# Designing a small helical binder for a mixed greasy and charged surface

How can one small protein satisfy a surface that is oily in one place and charged in another? That was the chemical problem at this site. The target was a tail protein from a viral metagenome, and the chosen patch joined a helix to neighboring strands and loops. Aromatic and aliphatic side chains formed its greasy part, while acidic residues and an arginine lay close by. Oily groups gain by leaving water; charged groups lose by it unless they find a partner.

The binder was a minibinder of 65 residues that met the target mainly through two helices. Everything here, structures and binding effects alike, was computed from models, and no experiment has yet tested it.

Target sequence: MAFVSAVNTGFYNLLKLWPETSARNTNYAVGDVIKPTSYASHSYKCTTAGTSHASVEPTWTTTNGNTTADGTAVFTCYDTKTYNTKAKQGDTVPYITFGLLTDRPMATFEDMEKWEDLTFWVNCFSDKPTADIAEIADEVMTALDGQSLTVTGYTHIVCRREFIGSIIWDAETGIFQIPLRYRIQQSKD

Starting design: SKREALKKQQEEERRQNEQYNRELREKLYKAYKGDKKKHKEIDEMIAKLTKLFLRHLADELAAVN

Structure prediction before any mutation:
């Protein structure tokens, strides 16, 4: 199942960029999630509120659980929470889940059986009633809208937003959810 | 035309979204009764969600021939 694994990887590699990029001279509150300007596979949750350094971005630890000071703010390193299908049991918000919904080969006059037309669902989760959940959805859109997936053996055609759903609030958990759906088209090399 | 059909569908979706957001606001206001700071945060959230929704509708319309 080389294609399904490759397309899931390509979608994940774009979607995992959803945390906001670290900014200079910016106030951060406990719980804010960011990524370094030179992104890697880690995200950083603010664990001591403060203001980031005015001009110099720190060297970010890559060891989960370790901290990095940025001005007066302190951030704790963790693996970015972007999950295929479902989150880890007991995981805390915010996080993203996604999955392949449909995969439909598209025939064309000269490129028969080379074109794949797919749909992915994406769900954003947060427990903050502020703009946080809306900002997470906006960052997902930035990470995916019009971007190219890298899928081994295929050439990217399109990645576009097909649907943004109404926010869902679970009163028992306090968790907000925003669903999105993306259309992906790829041509086999 | 496909564009006119989409605009008609979008008018209904906009109306449903507005009603859904009113009901959500009431539910959240009751959950945080007496908390004016939270009420302001809820209003800001709904405003941002509305902007994302309207952006989506505009993007849909721009994609139609």
């Amino acid at each position: 199942m080389a294609f399904v694994s490759a397309v899931n990887t390509g979608f994940y590699n774009l979607l995992k960029l959803w945390p906001e990029t670290s900014a200079r001279n910016t106030n951060y509150a406990v719980g804010d999630v960011i990524k370094p300007t030179s992104y890697a596979s880690h995200s950083y949750k603010c664990t001591t509120a403060g203001t980031s350094h005015a001009s110099v971005e720190p060297t970010w630890t890559t060891t989960n659980g370790n901290t990095t000071a940025d001005g007066t703010a302190v951030f704790t390193c963790y693996d970015t929470k972007t999950y295929n299908t479902k989150a880890k049991q007991g995981d805390t918000v915010p996080y993203i889940t996604f999955g392949l919904l449909t995969d439909r080969p598209m025939a064309t006059f000269e490129d028969m059986e080379k074109w794949e037309d797919l749909t992915f669902w994406v769900n954003c989760f947060s427990d903050k009633p502020t703009a946080d959940i809306a900002e997470i959805a906006d960052e997902v859109m930035t990470a995916l809208d019009g971007q190219s997936l890298t899928v081994t053996g295929y050439t990217h055609i399109v990645c576009r937003r097909e649907f943004i759903g109404s926010i869902i609030w679970d009163a028992e958990t306090g968790i907000f959810q925003i669903p999105l759906r993306y259309r992906i088209q790829q041509s086999k090399d | 035309s496909k564009r006119e059909a989409l605009k008609k569908q979008q008018e209904e979706e906009r109306r449903q979204n507005e009603q859904y957001n009113r009901e959500l606001r009431e539910k959240l206001y009751k959950a945080y009764k007496g908390d004016k700071k939270k009420h302001k945060e809820i209003d800001e959230m709904i405003a941002k969600l509305t902007k994302l929704f309207l952006r989506h509708l505009a993007d849909e319309l721009a994609a139609v021939n």

In the starting model, the binder's helix 1 placed Leu28 against the target's Trp169 and Phe176, with Ala31 also on Trp169. Helix 2 carried Met45, Leu49 and Leu52 across the greasy surface. Around them, binder residues Lys48, Arg55, His56 and Asp59 met the target's charged and polar groups. This design was the first incumbent.

## Step 1: Leu52Phe and Asp59Ser

Both substitutions fell on the binder's helix 2. Leu52 packed against the target's Ala134, Asp138, Met141 and Ile164. Asp59 made a salt bridge with the target's Arg161, though it also sat near the like-charged Asp145.

The pair was predicted to bind more weakly, so the incumbent stayed. Phe52 kept the contacts of Leu52, but Ser59 only grazed Arg161. Losing the negative charge opposite Arg161 probably hurt, although the bulkier Phe52 could have contributed.

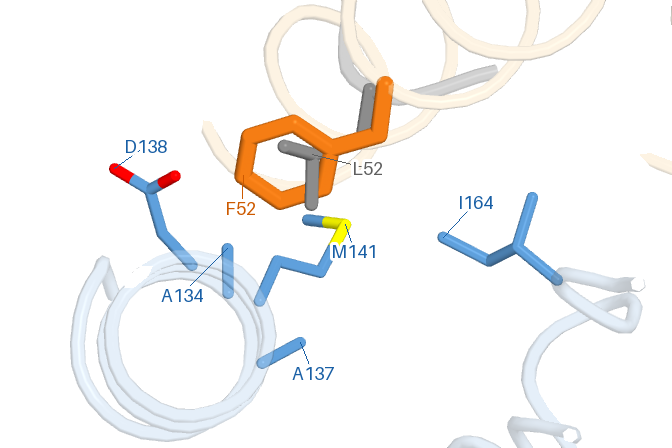
Close-up of Leu52Phe near the target's Ala134, Asp138, Met141 and Ile164, with the old side chain gray, the new one orange and the target's residues blue. In every panel, a dashed line is a polar contact in that particular model; only those that persist from model to model count as bonds in the text.

## Step 2: Asn17His

Asn17, on the binder's helix 1, had no steady contact with the target. Histidine offered a larger, partly aromatic side chain at the same place.

Predicted affinity was essentially unchanged, and the incumbent was kept. His17 made only a slight contact with the target's Ser166, which fits the small effect.

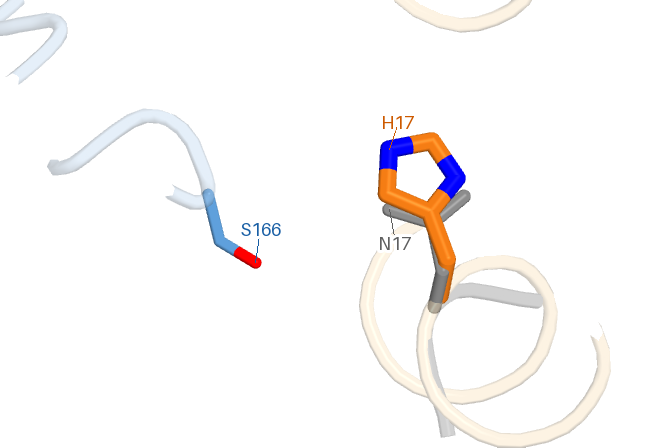
Close-up of Asn17His beside the target's Ser166.

## Step 3: Glu60Tyr

Glu60 lay toward the end of the binder's helix 2 and also lacked a steady target contact. The substitution exchanged a negative charge for a large aromatic ring.

It was expected to reduce affinity, and the design went no further. Tyr60 brushed the target's Glu162 without settling there, while the binder's Leu49 lost its contact with the target's Ile178. One inference is that a bulky ring with so little to hold gave no return for that loss.

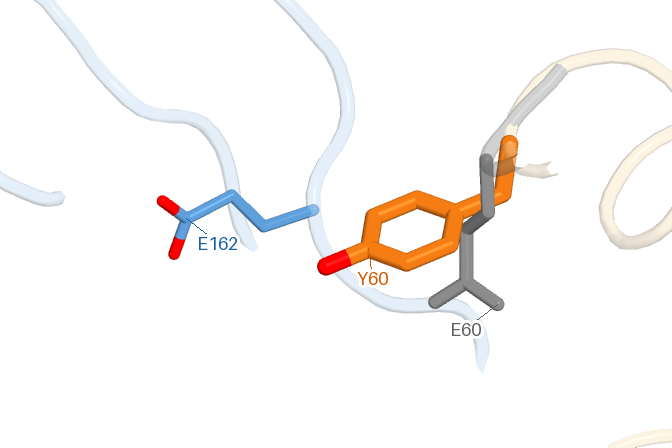
Close-up of Glu60Tyr beside the target's Glu162.

## Step 4: Ala31Asp and Asp59Tyr

Here one substitution added an acid and the other removed one. Ala31, on the binder's helix 1, packed on the target's Trp169. Asp59, on helix 2, held its salt bridge with the target's Arg161.

The combination was predicted to bind more weakly, leaving the incumbent in place. Asp31 still touched Trp169. Tyr59 packed on the target's Asp145 and Arg161 and hydrogen-bonded to the backbone of Arg161, but it could not replace the lost charge pairing. That loss, or the placing of a charge against an oily ring, may explain the result; the pair does not separate them.

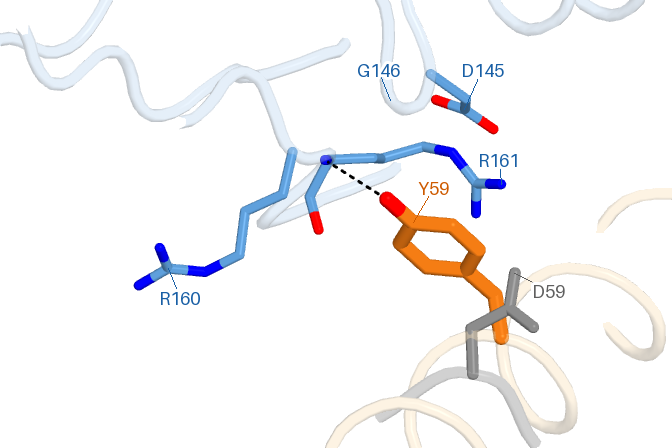
Close-up of Asp59Tyr near the target's Asp145 and Arg161.

## Step 5: Tyr32Leu and Lys48Arg

Tyr32, in the binder's loop, lightly touched the target's Pro129. Lys48, on helix 2, packed on the target's Ala131 and formed a salt bridge with its Glu135.

Together these substitutions were expected to reduce affinity, and neither was carried forward. Leu32 had no steady target contact. Arg48 packed on Ala131 and Ala134 but no longer showed the salt bridge, even though its positive charge remained. The lost charge pairing is a plausible cause, with the change at the loop as a possible partner.

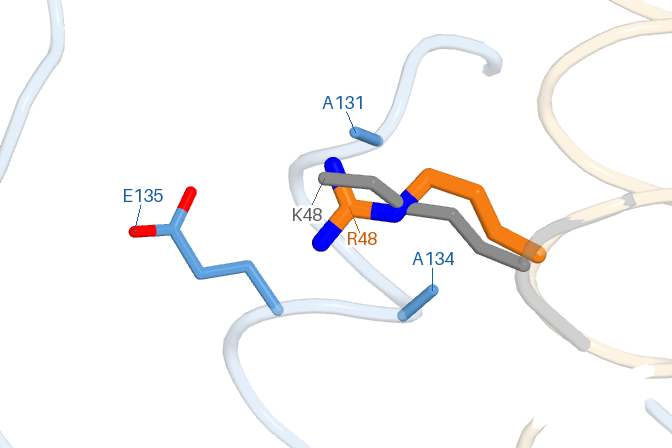
Close-up of Lys48Arg near the target's Ala131, Ala134 and Glu135.

## Step 6: Glu41Leu and Arg55Tyr

Both positions belonged to the binder's helix 2. Glu41 packed on the target's Thr130. Arg55 formed salt bridges with the target's Asp138 and Asp145 and packed on Met141, despite lying near the like-charged Arg161.

This version was predicted to bind more weakly than the incumbent, which remained. Leu41 kept its contact with Thr130, and Tyr55 packed on Met141 and Arg161. A neutral ring could not form the salt bridges that Arg55 had made, which is a likely reason, though the joint test leaves Glu41Leu's share open.

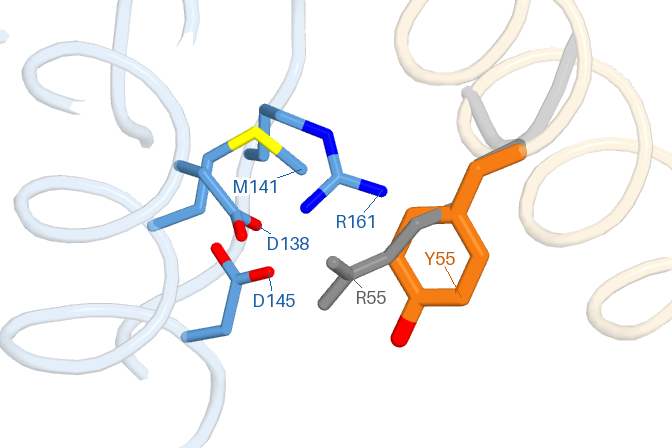
Close-up of Arg55Tyr near the target's Asp138, Met141, Asp145 and Arg161.

## Step 7: Leu28Trp and Lys48Ile

Leu28, on the binder's helix 1, packed on the target's Trp169 and Phe176. Lys48, on helix 2, again stood at its salt bridge with the target's Glu135. Both replacements were oily.

A large loss of affinity was predicted, and the incumbent held. Yet Trp28 kept the old contacts and added the target's Pro129, and several neighboring binder residues gained greasy contacts. Ile48 packed on Ala134, while the binder's Leu52 lost its contact with the target's Ile164. The added packing evidently did not compensate; the missing charge at position 48 may be part of why.

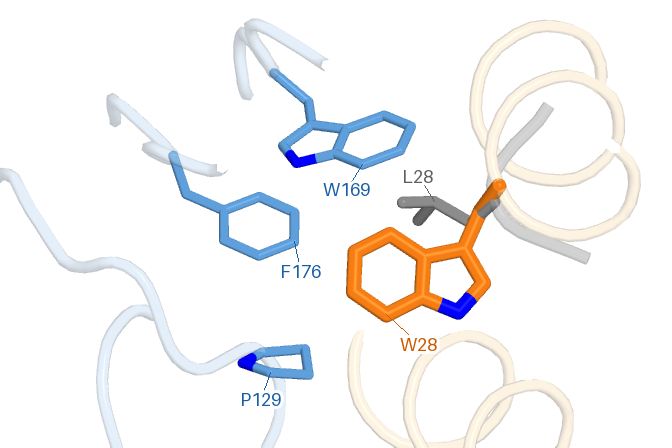
Close-up of Leu28Trp near the target's Pro129, Trp169 and Phe176.

## Step 8: Lys27Trp and Asp59Tyr

Lys27, on the binder's helix 1, only skimmed the target's Trp169. Asp59, on helix 2, still had its salt bridge with the target's Arg161.

The double substitution was expected to reduce affinity and was set aside. Trp27 packed properly on Trp169. Tyr59 packed on the target's Arg160 and Arg161 and hydrogen-bonded to the backbone of Arg161. Lys48 found a salt bridge with the target's Asp132, but contacts from the binder's Glu41, Met45 and Lys48 to the target's loop and helix were lost. The loss of acidic Asp59 may again have mattered, without being isolated.

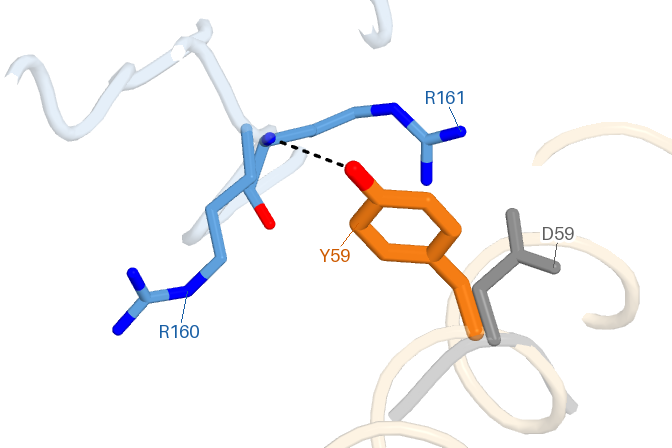
Close-up of Asp59Tyr near the target's Arg160 and Arg161.

## Step 9: Met45Phe

Met45 sat in the greasy middle of the binder's helix 2, packed on the target's Pro129, Thr130, Ile133, Ile167 and Phe176. Phenylalanine was also oily, but more rigid.

Modeled binding became weaker, and the incumbent kept Met45. Phe45 held most of these contacts but lost Thr130. Elsewhere, binder residues Ala31, Lys48 and Leu49 each lost a contact, while Leu24 gained one with Trp169. Perhaps the stiff ring fit less easily among its neighbors than the flexible methionine.

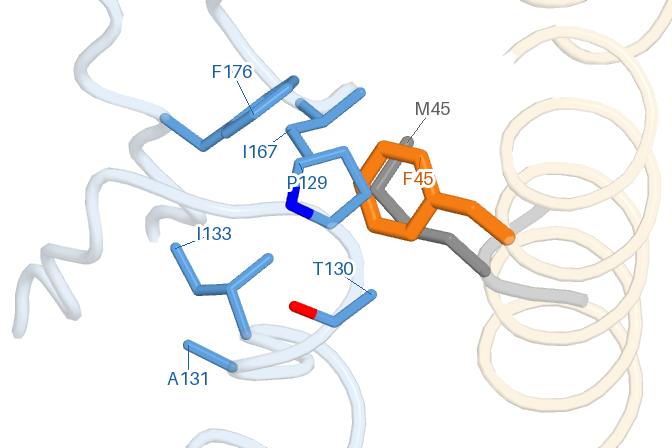
Close-up of Met45Phe near the target's Pro129, Thr130, Ile133, Ile167 and Phe176.

## Step 10: His56Arg

His56, on the binder's helix 2, hydrogen-bonded to the target's Arg161 and also packed on Arg161, Phe163 and Ile164. The substitution introduced a longer, positively charged side chain.

It was predicted to bind far more weakly, and His56 was retained. The model gave no trustworthy placement for the variant, so its contacts cannot be described. Repulsion between Arg56 and the target's Arg161 is one reasonable inference.

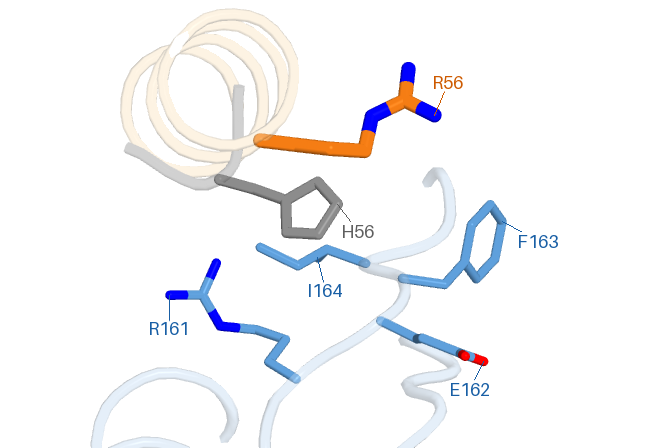
Close-up of His56Arg near the target's Arg161, Phe163 and Ile164.

## Step 11: Leu52Ile

This step returned to Leu52, which packed on the target's Ala134, Asp138, Met141 and Ile164. Isoleucine was equally oily and similar in size, but differently branched.

Little change in affinity was predicted, so the incumbent stayed. Ile52 kept Ala134 and Asp138 but lost Met141 and Ile164. The similar oiliness and size may have softened the effect of those losses.

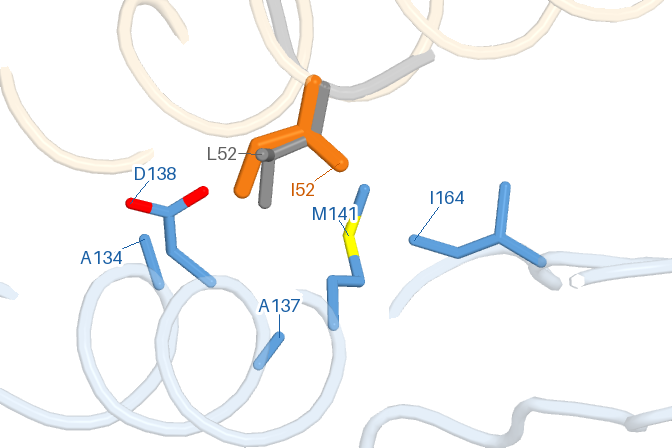
Close-up of Leu52Ile near the target's Ala134, Asp138, Met141 and Ile164.

## Step 12: Glu44Gln and Lys51Glu

Neither Glu44 nor Lys51, both on the binder's helix 2, had a steady contact with the target. One substitution removed a negative charge; the other reversed a positive one.

The pair was expected to enhance affinity, and both substitutions were carried forward in a new incumbent. Neither new side chain made a steady contact. Instead, Lys48 now packed on and formed a salt bridge with the target's Asp138, giving up Ala131. Arg55 lost its salt bridge with Asp145 but was no longer close to the like-charged Arg161. A rearranged charge network could explain the gain, but the two substitutions were never separated.

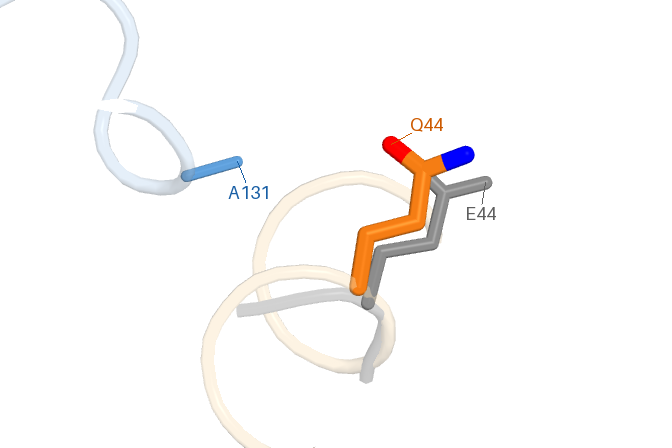
Close-up of Glu44Gln near the target's Ala131.

## Step 13: Lys48Leu

In the new incumbent, the binder's Lys48 packed on the target's Ala134 and Asp138 and formed a salt bridge with Asp138. Leucine kept an oily side chain but removed the charge.

The model predicted a severe loss of affinity, and Lys48 remained. Leu48 packed on the target's Ala131 and Ala134, but could not pair with Asp138. With only this position changed, the lost salt bridge was the most direct explanation.

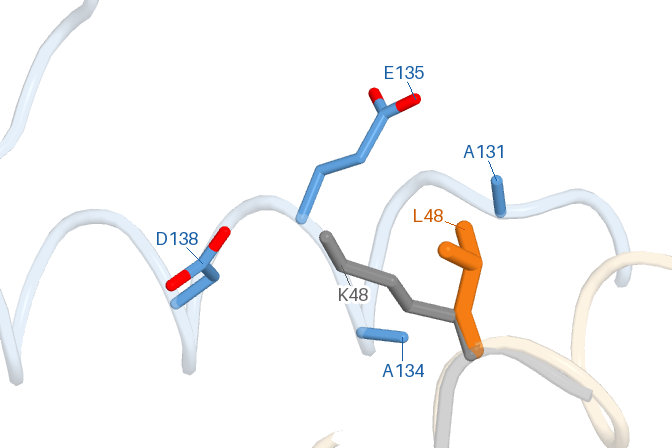
Close-up of Lys48Leu near the target's Ala131, Ala134, Glu135 and Asp138.

## Step 14: Lys48Ser and Asp59Ser

Two charged positions on the binder's helix 2 were changed to small, neutral serine. Lys48 had its salt bridge with the target's Asp138, and Asp59 had its own with Arg161.

Binding was predicted to be much weaker, and the incumbent was unchanged. No reliable pose emerged, so no new contacts can be claimed. Removing both charges at once is a likely cause, but the share of each is unknown.

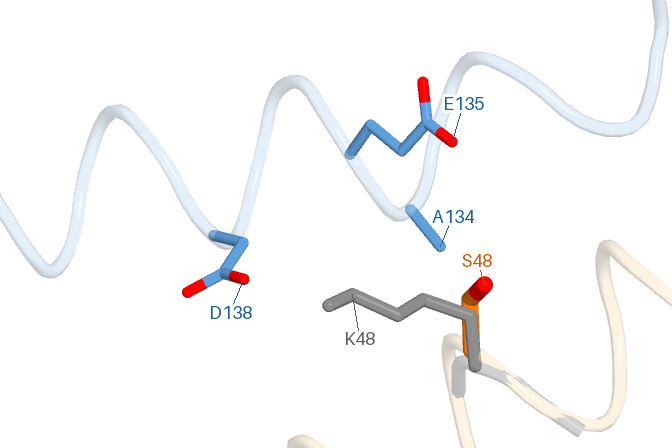
Close-up of Lys48Ser, laid onto the earlier design's pose, near the target's Ala134, Glu135 and Asp138.

## Step 15: Leu52Met and Arg55Met

Leu52 still packed on the target's Ala134, Asp138, Met141 and Ile164. One helical turn along, the binder's Arg55 formed a salt bridge with Asp138.

These substitutions were expected to reduce affinity strongly, and neither was adopted. Met52 packed on the target's Ala134, Ala137 and Ile164, while Met55 made only passing contact with Met141 and Arg161. An uncharged Met55 could not preserve the salt bridge, a probable contributor alongside the change at position 52.

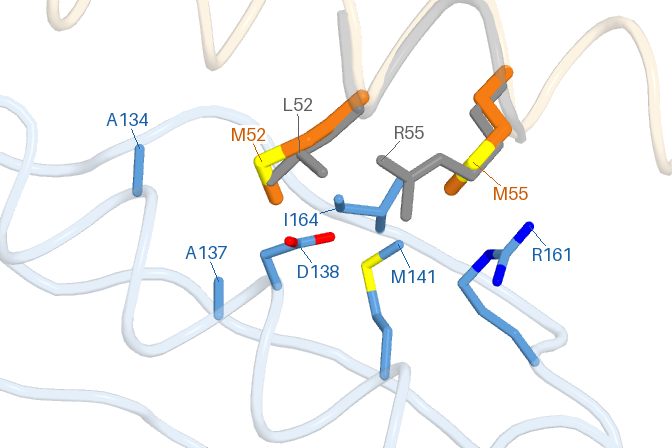
Close-up of Leu52Met and Arg55Met near the target's Ala134, Ala137, Asp138, Met141, Arg161 and Ile164.

## Step 16: Met45Phe

The earlier substitution was now tested in the new incumbent, where the binder's Met45 packed on the target's Ile133, Ile167 and Phe176.

It was predicted to bind far more weakly, so methionine stayed. Phe45 kept those contacts and added Pro129 and Thr130, while the binder's Leu49 lost Ala134. The listed contacts do not account for so large a drop; strain from a rigid ring is only a possibility.

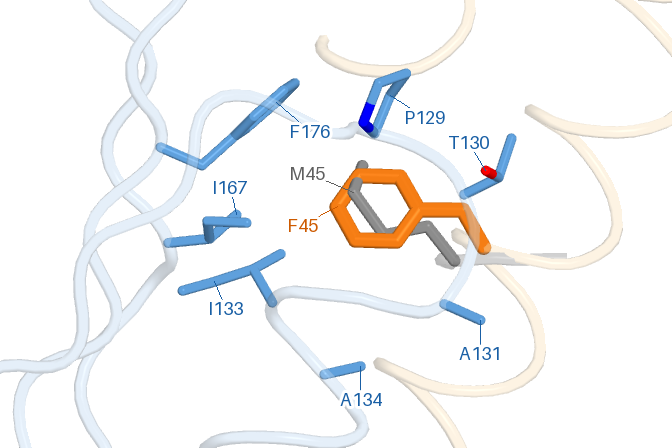
Close-up of Met45Phe near the target's Pro129, Thr130, Ile133, Ile167 and Phe176.

## Step 17: Leu49His

Leu49, on the binder's helix 2, packed on the target's Ala134, Ile167 and Ile178. Histidine brought a polar ring into this largely greasy area.

The substitution was predicted to bind more tightly and was carried forward. His49 kept Ile167 and Ile178, lost Ala134, and hydrogen-bonded to the backbone of the target's Gly165. The binder's His56 also gained a hydrogen bond to the backbone of Glu162, and Leu24 gained a contact with Ile167. A side chain able to combine ring packing with a polar contact plausibly suited this spot.

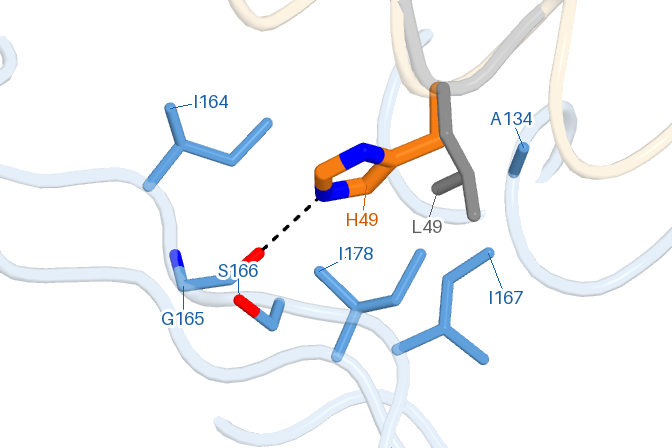
Close-up of Leu49His near the target's Ala134, Gly165, Ile167 and Ile178.

## The final design

The last incumbent was the overall best, carrying Glu44Gln, Leu49His and Lys51Glu. It was predicted to bind far more tightly than the starting design.

Final design: SKREALKKQQEEERRQNEQYNRELREKLYKAYKGDKKKHKEIDQMIAKHTELFLRHLADELAAVN

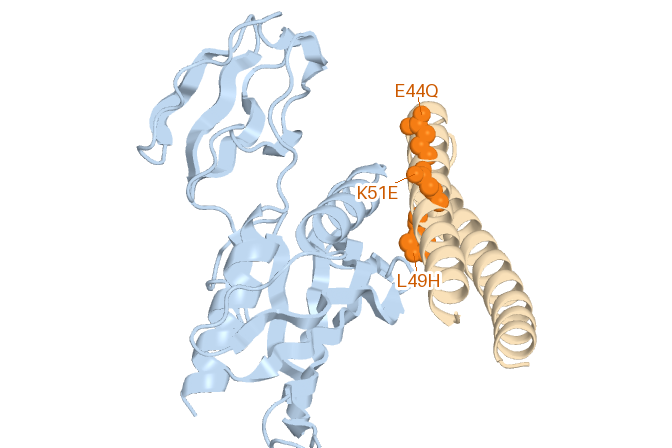
The whole final complex, with the target pale blue, the binder pale orange and the side chains that differ from the start shown as orange spheres.

## What this target wanted from a binder

The predictions favored a greasy center with well-placed polar and charged groups around it. On the binder, Leu28 and Ala31 covered the target's Trp169, and Met45 filled the space near Ile133, Ile167 and Phe176. Phenylalanine at position 45 was predicted to be worse in both backgrounds, so flexible methionine was the better choice. Position 52 accepted leucine or isoleucine about equally; phenylalanine and methionine appeared only in weaker pairs, which leaves their own effects uncertain.

Position 48 called for lysine. Leucine alone was predicted to be severely harmful, and arginine, isoleucine and serine all appeared in losing pairs. Position 56 favored histidine over arginine beside the target's Arg161. Position 49 favored histidine, which joined greasy contacts to a backbone hydrogen bond.

Keeping Arg55 opposite Asp138 and Asp59 opposite Arg161 was the prudent choice, though every replacement at these positions was tested with another substitution. The gain from Glu44Gln and Lys51Glu likewise belonged to the pair.

What the predictions advised against was trading a paired charge for oiliness, placing positive charge beside Arg161, or assuming that a larger aromatic ring must help. More contact did not reliably mean stronger predicted binding.